Engineer: What is the target?

Analyst: An HTH HARE-type domain-containing protein from Paenibacillus, possibly just one domain of it. The site spans helices and neighbouring loops. All structures and binding outcomes here are computed, not measured.

Engineer: The target sequence is: MTKVTQTQAVIEAMKQKGGYATLKELYVDVRQVEGVEWKTKTPDATIRRIVQNQKYFFKIRAGLWGLNEMKDSLPLEVIENNESNK

The starting antibody Fv is: VH: EVQLLESGGGVVQPGGSLRLSCAASGFTFSEYAMNWVRQAPGRGLEWVSAINHDGDSTYYADSVKGRFTISRDNSKNTLYLQMNSLRAEDTAVYYCAKDKYGKEDSDVGNYFGYWGQGTLVTVSS VL: DIVMTQSPLSLPVTPGEPASISCRSSQSLEEDPDVQLLDWYLQKPGQSPQLLIYLASNRDSGVPDRFSGSGSGTDFTLKISRVEAEDVGVYYCMQSYGDSSTFGQGTRLEIK

Predicted complex (target, then binder):
Amino acid sequence: MTKVTQTQAVIEAMKQKGGYATLKELYVDVRQVEGVEWKTKTPDATIRRIVQNQKYFFKIRAGLWGLNEMKDSLPLEVIENNESNK
Amino acid sequence: EVQLLESGGGVVQPGGSLRLSCAASGFTFSEYAMNWVRQAPGRGLEWVSAINHDGDSTYYADSVKGRFTISRDNSKNTLYLQMNSLRAEDTAVYYCAKDKYGKEDSDVGNYFGYWGQGTLVTVSS
Amino acid sequence: DIVMTQSPLSLPVTPGEPASISCRSSQSLEEDPDVQLLDWYLQKPGQSPQLLIYLASNRDSGVPDRFSGSGSGTDFTLKISRVEAEDVGVYYCMQSYGDSSTFGQGTRLEIK
């Protein structure tokens, strides 16, 4: 069957969390996505690198990341807090 | 601001030992993976070792496995490299380097956003 | 260990002209189609290295847009669209795919 890429697994995990997640949440949830295979011995580091891809993700604040495609549906206070909650 | 300051370099005979230290400030040290990278005189960069935020996971280049031990003391904001059985090819400037986005992680990553000034180790017979 | 091979090793460039540096790995650095575990560093004379590009194509904060990275799998390229005097130094690619990271040999960029 069609493989789920590691980037797609991060996207899927974020979608299930409402379009944003902490790195700590992603470290757990992304590895549970069906159809994805992890070859690396450092999956947390790989997830951190994946969220740096500005094509799909944006940084809300340190340790909190958002999904570009759902940015308009995120709670306004989450988006607007990046200056005050840094 | 992030500051990393290496110390403990010097001249040592082959087979000898040295312990390098890296004093960290300007960030919450205990939340970040740390690395050692070295550069032999007139040569390129070589990654040496990595340690995750709480010290549970360590990684080594094949060239140093069994001889070098990376460690950290999060209460002192200090990274260490114990170097045993030193060889001439270990002569280098040793840098400590901070993972830029290692906050809240439980493993190591190699994404060196911040580097110290380095400390020189010379192994000379 | 994954071997990283850079070319050229010495790159004299006339100011204002483009420069291109190649990096080839002994095995694929593709963790995922959009995740290429390849970074670029610059070491200016007398300084510690600094990160330029991460995940093959993303510029680090503060890096001028004249720097760009591209490539996938085993073949990667760093380009400078218009070389300036401040770009002098040694450029390194580095892989973080394996348990051990490894750097290329370095490319010394000089103004001619």

Analyst: Numbering runs sequentially along each chain. Antibody residues are marked heavy or light, and the rest are the target's. Each round is compared with the reference, the best design so far.

Engineer: Round one makes heavy D107→N and light E31→Y. The aspartate, in CDR-H3, touches T42 and hydrogen-bonds to the D44 and A45 backbone, near D44's like charge. The glutamate, in CDR-L1, hydrogen-bonds to Q6 and touches T40. Do we lose affinity?

Analyst: Yes, predicted affinity falls, and no reliable pose emerges. Losing those hydrogen-bonding acids may outweigh any relief from repulsion.

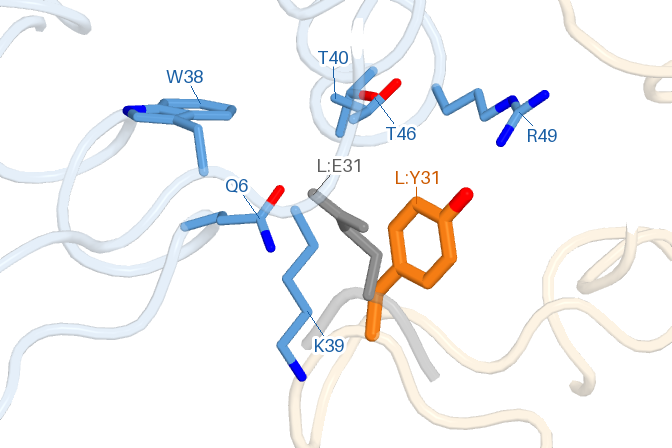
Light E31→Y near target Q6, T40 and T46, with the old side chain gray, the new one orange and target residues blue. Here and below, any dashes link polar atoms that lie close in one sampled model; only those that persist from model to model count as bonds in the text.

Engineer: Next are heavy E104→S and D105→S. The first grazes K24 and Y27, while the second rests against Y27 and forms a salt bridge with R48. Characterise the outcome.

Analyst: Impaired binding is predicted, with the pose uncertain. Serine cannot replace a salt bridge, which may matter, though the mutations aren't separated.

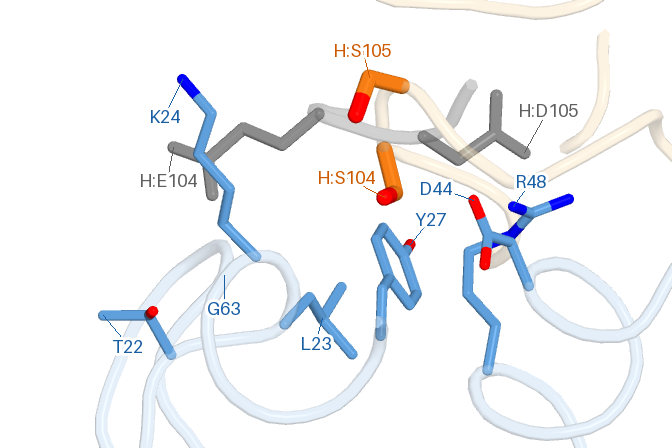
Heavy E104→S and D105→S, laid onto the earlier pose, near target K24, Y27 and R48.

Engineer: Now heavy D107→S and G109→I. Heavy D107 holds the D44 and A45 backbone, and the glycine only brushes A45 and R48. The effect on binding?

Analyst: Negative, by prediction, and the complex is unresolved. Isoleucine may crowd the loop, or the acid may be missed.

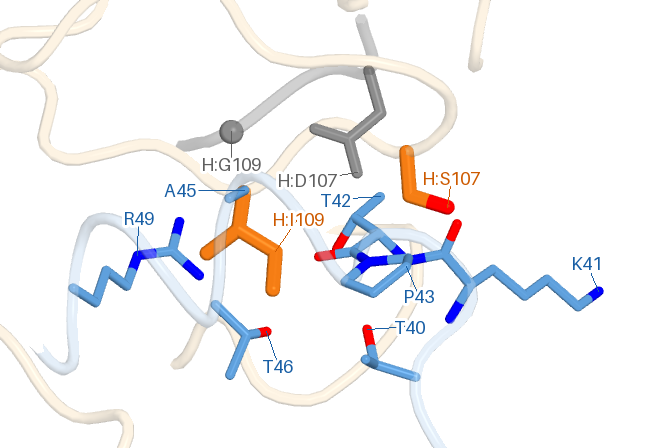
Heavy D107→S and G109→I, laid onto the earlier pose, near target T42, A45 and R49.

Engineer: Take heavy Y101→W and G109→D. The tyrosine lies against Q52, and the glycine hardly reaches the target. Do they disrupt association?

Analyst: No, predicted association is greatly promoted, and this becomes the reference. The tryptophan hydrogen-bonds to Q52 and packs against Q52, K59 and W65, while the aspartate pairs with R49. The pose shifts: heavy D99 and D105 lose R48, and heavy D105 pairs with K59. A broader ring and a complementary charge plausibly both help.

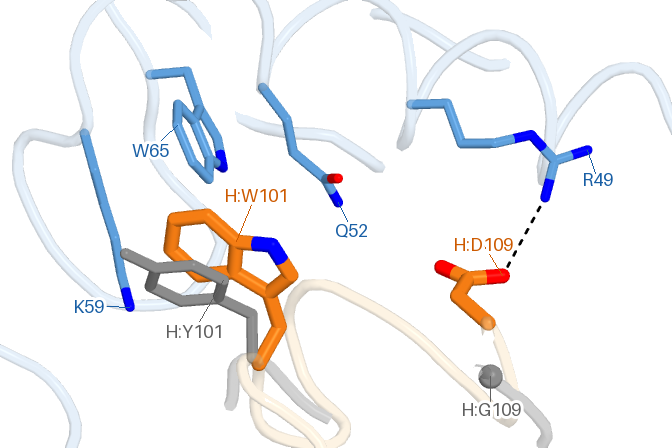
Heavy Y101→W and G109→D, with the old binder laid onto the new pose, near target R49, Q52, K59 and W65.

Engineer: Consider heavy D105→I and Y111→N. Besides pairing with K59, the aspartate touches A62 and hydrogen-bonds to W65 and the G63 backbone. The tyrosine hydrogen-bonds to Q52. Does this undermine what the reference does well?

Analyst: Yes, severely in the prediction, leaving no dependable pose. Isoleucine's side chain can make none of those polar bonds, a likely contributor.

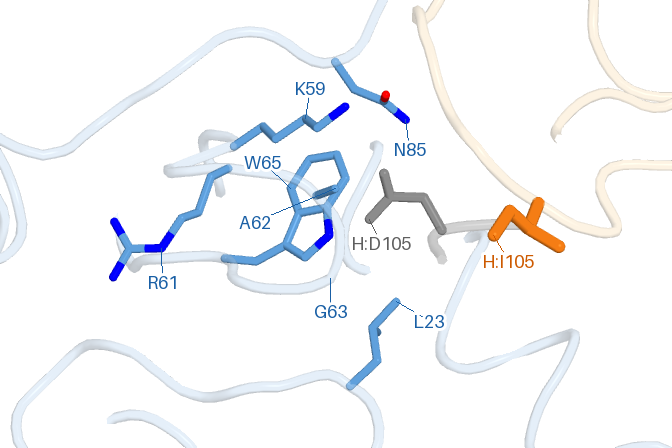
Heavy D105→I, laid onto the earlier pose, near target K59, G63 and W65.

Engineer: What about light L37→I and N58→R? The leucine, in CDR-L1, leans on R49. The asparagine, in CDR-L2, hydrogen-bonds to the Q54 backbone. A step backward?

Analyst: Yes, predicted binding worsens sharply. Isoleucine still meets R49, but arginine lies against N53 without the Q54 bond, and heavy W101 loses K59, W65 and its Q52 hydrogen bond. A long cation may fit poorly on this basic surface.

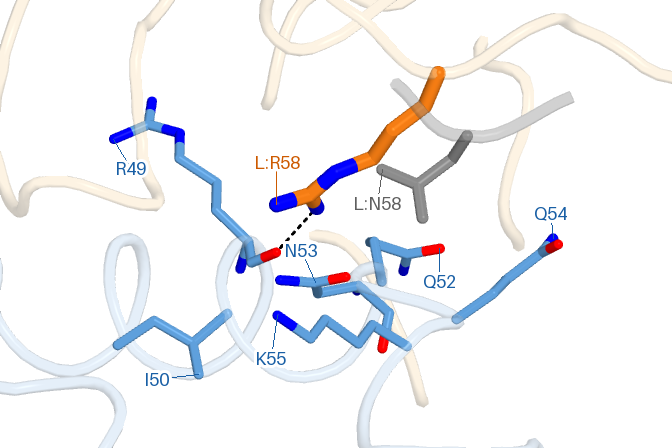
Light N58→R near target N53, Q54 and K55.

Engineer: Then light D32→E and L55→R. The aspartate hydrogen-bonds to T7 and the backbone of Q6 and T7, and the leucine rests on R49. Does affinity drop?

Analyst: Yes, predicted affinity falls steeply, with no trustworthy pose. An arginine beside R49 could be repelled, and glutamate may overshoot the backbone.

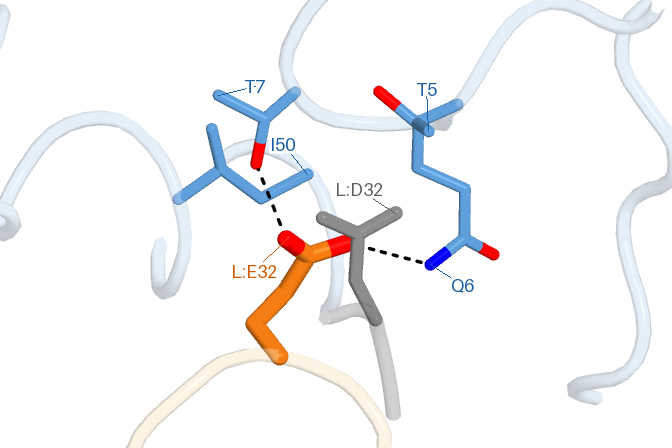
Light D32→E near target T5, Q6 and T7.

Engineer: Next come heavy G102→E and light R59→G. The glycine has no lasting contact, and the arginine bonds to Q54 through its own backbone. How would you characterise the result?

Analyst: Improved binding is predicted, and both mutations enter the reference. The glutamate forms a salt bridge with K59 and touches A62, while light G59 keeps the backbone bond. Heavy W101 loses its hydrogen bond to Q52, but heavy Y111 now packs there. The added reach or the less positive charge could explain the gain.

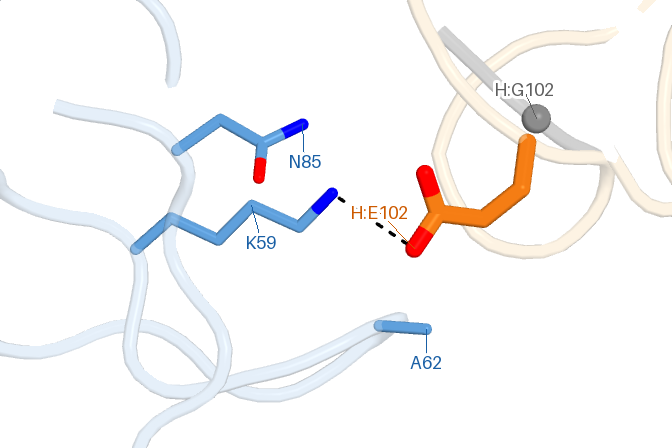
Heavy G102→E near target K59 and A62.

Engineer: Now heavy W101→Y and Y111→T. The tryptophan covers Q52, K59 and W65, and the tyrosine packs and hydrogen-bonds at Q52. In a word?

Analyst: Negative, and strongly so in the prediction. Heavy Y101 reaches only Q52, and the threonine makes no stable contact. Heavy D105 also loses its bond to Q52, and heavy D109 its bridge to R48. The smaller side chains probably leave this face poorly covered.

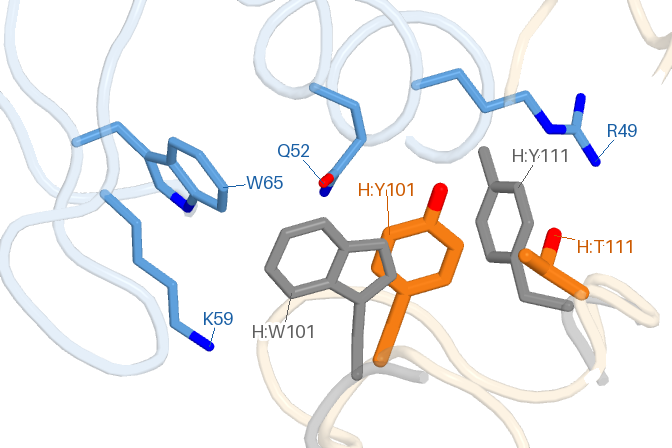
Heavy W101→Y and Y111→T near target R49, Q52, K59 and W65.

Engineer: Take light D32→S and G59→A. The aspartate bonds to the side chains and backbone of Q6 and T7, and the glycine's backbone bonds to Q54. Is association disrupted?

Analyst: No, predicted association is about the same, so the reference stays. Serine keeps a bond to Q6, and light D34 picks up bonds to T7, perhaps compensating. Alanine preserves the backbone bond to Q54.

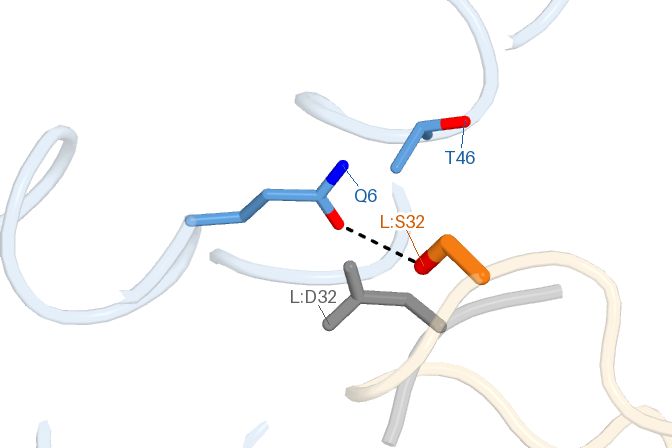
Light D32→S, with the old binder laid onto the new pose, near target Q6 and T46.

Engineer: Consider heavy S106→E and light D34→Y. The serine skims R48. The aspartate sits against T7 and Y56, with its backbone bonded to N53. Do these undermine the reference?

Analyst: Yes, predicted binding suffers badly. The glutamate finds no steady partner, the tyrosine keeps the aspartate's contacts, and light N58 gains contact with N53. The contacts don't explain this loss.

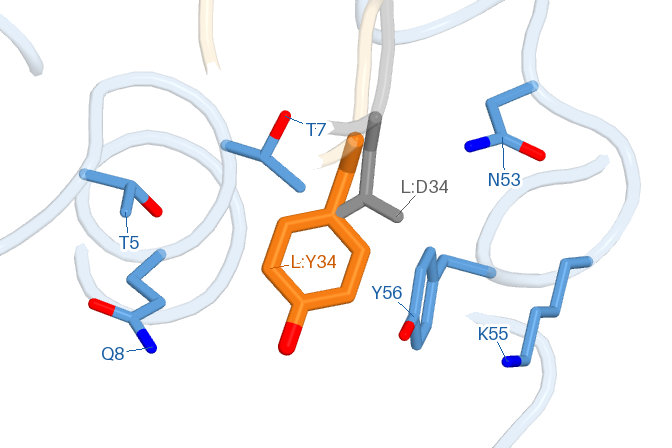
Light D34→Y near target T7, N53 and Y56.

Engineer: What about heavy D105→E and Y111→W? The aspartate ties together Q52, K59, G63 and W65, and the tyrosine engages Q52. Would that be a step backward?

Analyst: Yes, a large one by prediction. The pose shifts, and the glutamate only grazes Y27 and R48. The new tryptophan packs against R49 and Q52, but heavy W101 loses K59. Charge alone seems insufficient at heavy 105, although the bulkier ring could also drive the shift.

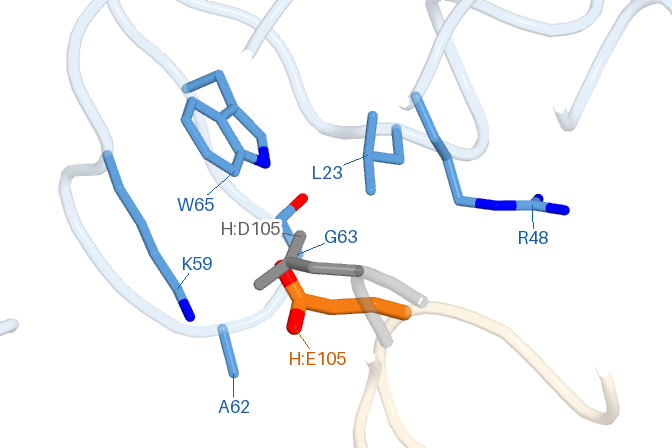
Heavy D105→E near target K59, G63 and W65.

Engineer: Then heavy D109→E and light N58→S. The aspartate bridges to R48 and R49, and the asparagine holds the Q54 backbone. Do we lose affinity?

Analyst: Yes, predicted affinity falls heavily, and no pose is convincing. Both mutations alter side-chain length, so either could misplace a polar group.

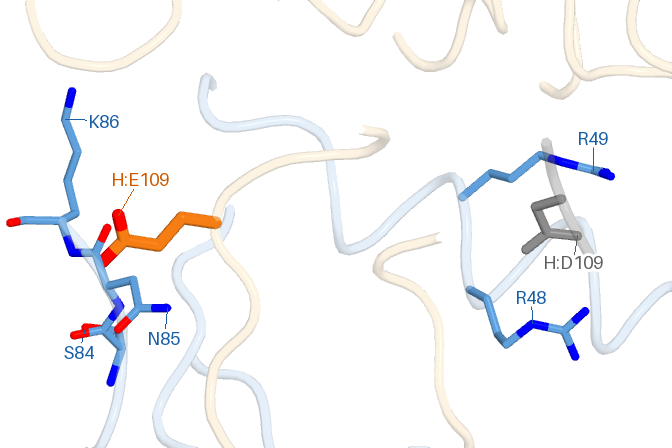
Heavy D109→E, laid onto the earlier pose, near target R48 and R49.

Engineer: Now heavy E102→Q and Y111→E. The glutamate pairs with K59 and touches A62, while the tyrosine still packs and hydrogen-bonds at Q52. Characterise the outcome.

Analyst: Predicted binding improves, giving a new reference. Glutamine hydrogen-bonds to K59 and keeps A62, and heavy E111 forms a salt bridge with R49. Heavy D109 gives up both arginines and heavy W101 loses K59, but heavy D107 pairs with R48, and heavy N110 and light S96 engage R49. The acids may now be better arranged around the arginines.

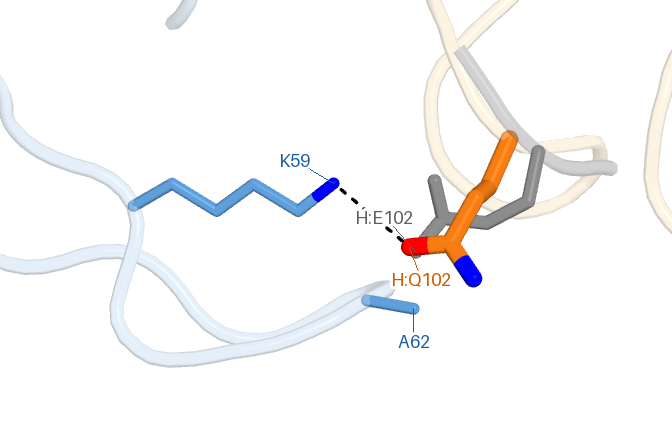
Heavy E102→Q near target K59 and A62.

Engineer: Take heavy D105→S and S106→R. The aspartate retains its bonds to Q52, K59, G63 and W65, and the serine just brushes R48 and Q52. The effect?

Analyst: Negative. The predicted loss is large, and the pose is undetermined. Serine gives up the charge that pairs with K59, and arginine may be repelled by R48.

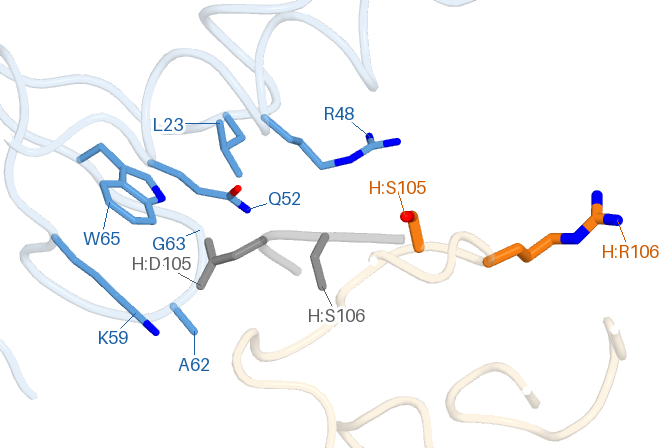
Heavy D105→S and S106→R, laid onto the earlier pose, near target R48, K59 and W65.

Engineer: Which design is best overall?

Analyst: The one from round fourteen, with a confidently modelled interface and far better predicted binding than the start. It carries heavy Y101→W, G102→Q, G109→D and Y111→E, plus light R59→G.

Its sequence is: VH: EVQLLESGGGVVQPGGSLRLSCAASGFTFSEYAMNWVRQAPGRGLEWVSAINHDGDSTYYADSVKGRFTISRDNSKNTLYLQMNSLRAEDTAVYYCAKDKWQKEDSDVDNEFGYWGQGTLVTVSS VL: DIVMTQSPLSLPVTPGEPASISCRSSQSLEEDPDVQLLDWYLQKPGQSPQLLIYLASNGDSGVPDRFSGSGSGTDFTLKISRVEAEDVGVYYCMQSYGDSSTFGQGTRLEIK

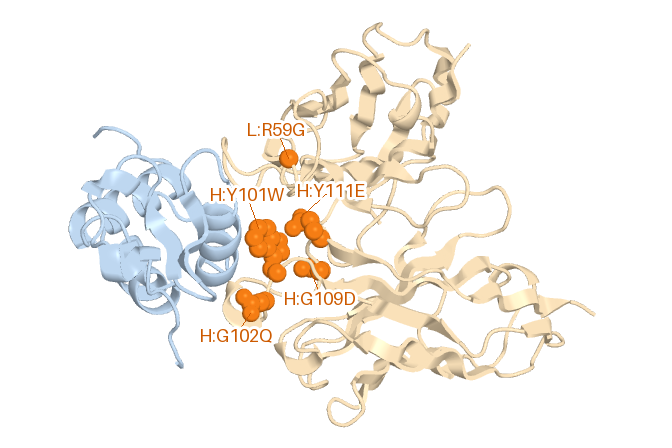
The whole final complex, with the target pale blue, the binder pale orange and side chains that differ from the start as orange spheres.

Engineer: What does this target want from a binder?

Analyst: The predictions favor well-placed acids in CDR-H3, with heavy D105 at K59, G63 and W65, heavy D107 at R48 and heavy E111 at R49. They favor a broad aromatic at heavy 101 against Q52 and W65, and a polar side chain at heavy 102, charged or not, that reaches K59.

On the light chain, they favor polar residues at 31, 32 and 34 around Q6 and T7, aliphatic ones at 35, 37 and 55 against R49, I50 and Q52, and asparagine at 58 for the Q54 backbone. Serine at light 32 and alanine at light 59 appear tolerated together.

Mutations always come in pairs, so individual credit is uncertain. Still, the predictions argue against replacing heavy D105, even with glutamate, lengthening heavy D109, shrinking heavy W101, or adding arginines near this basic site.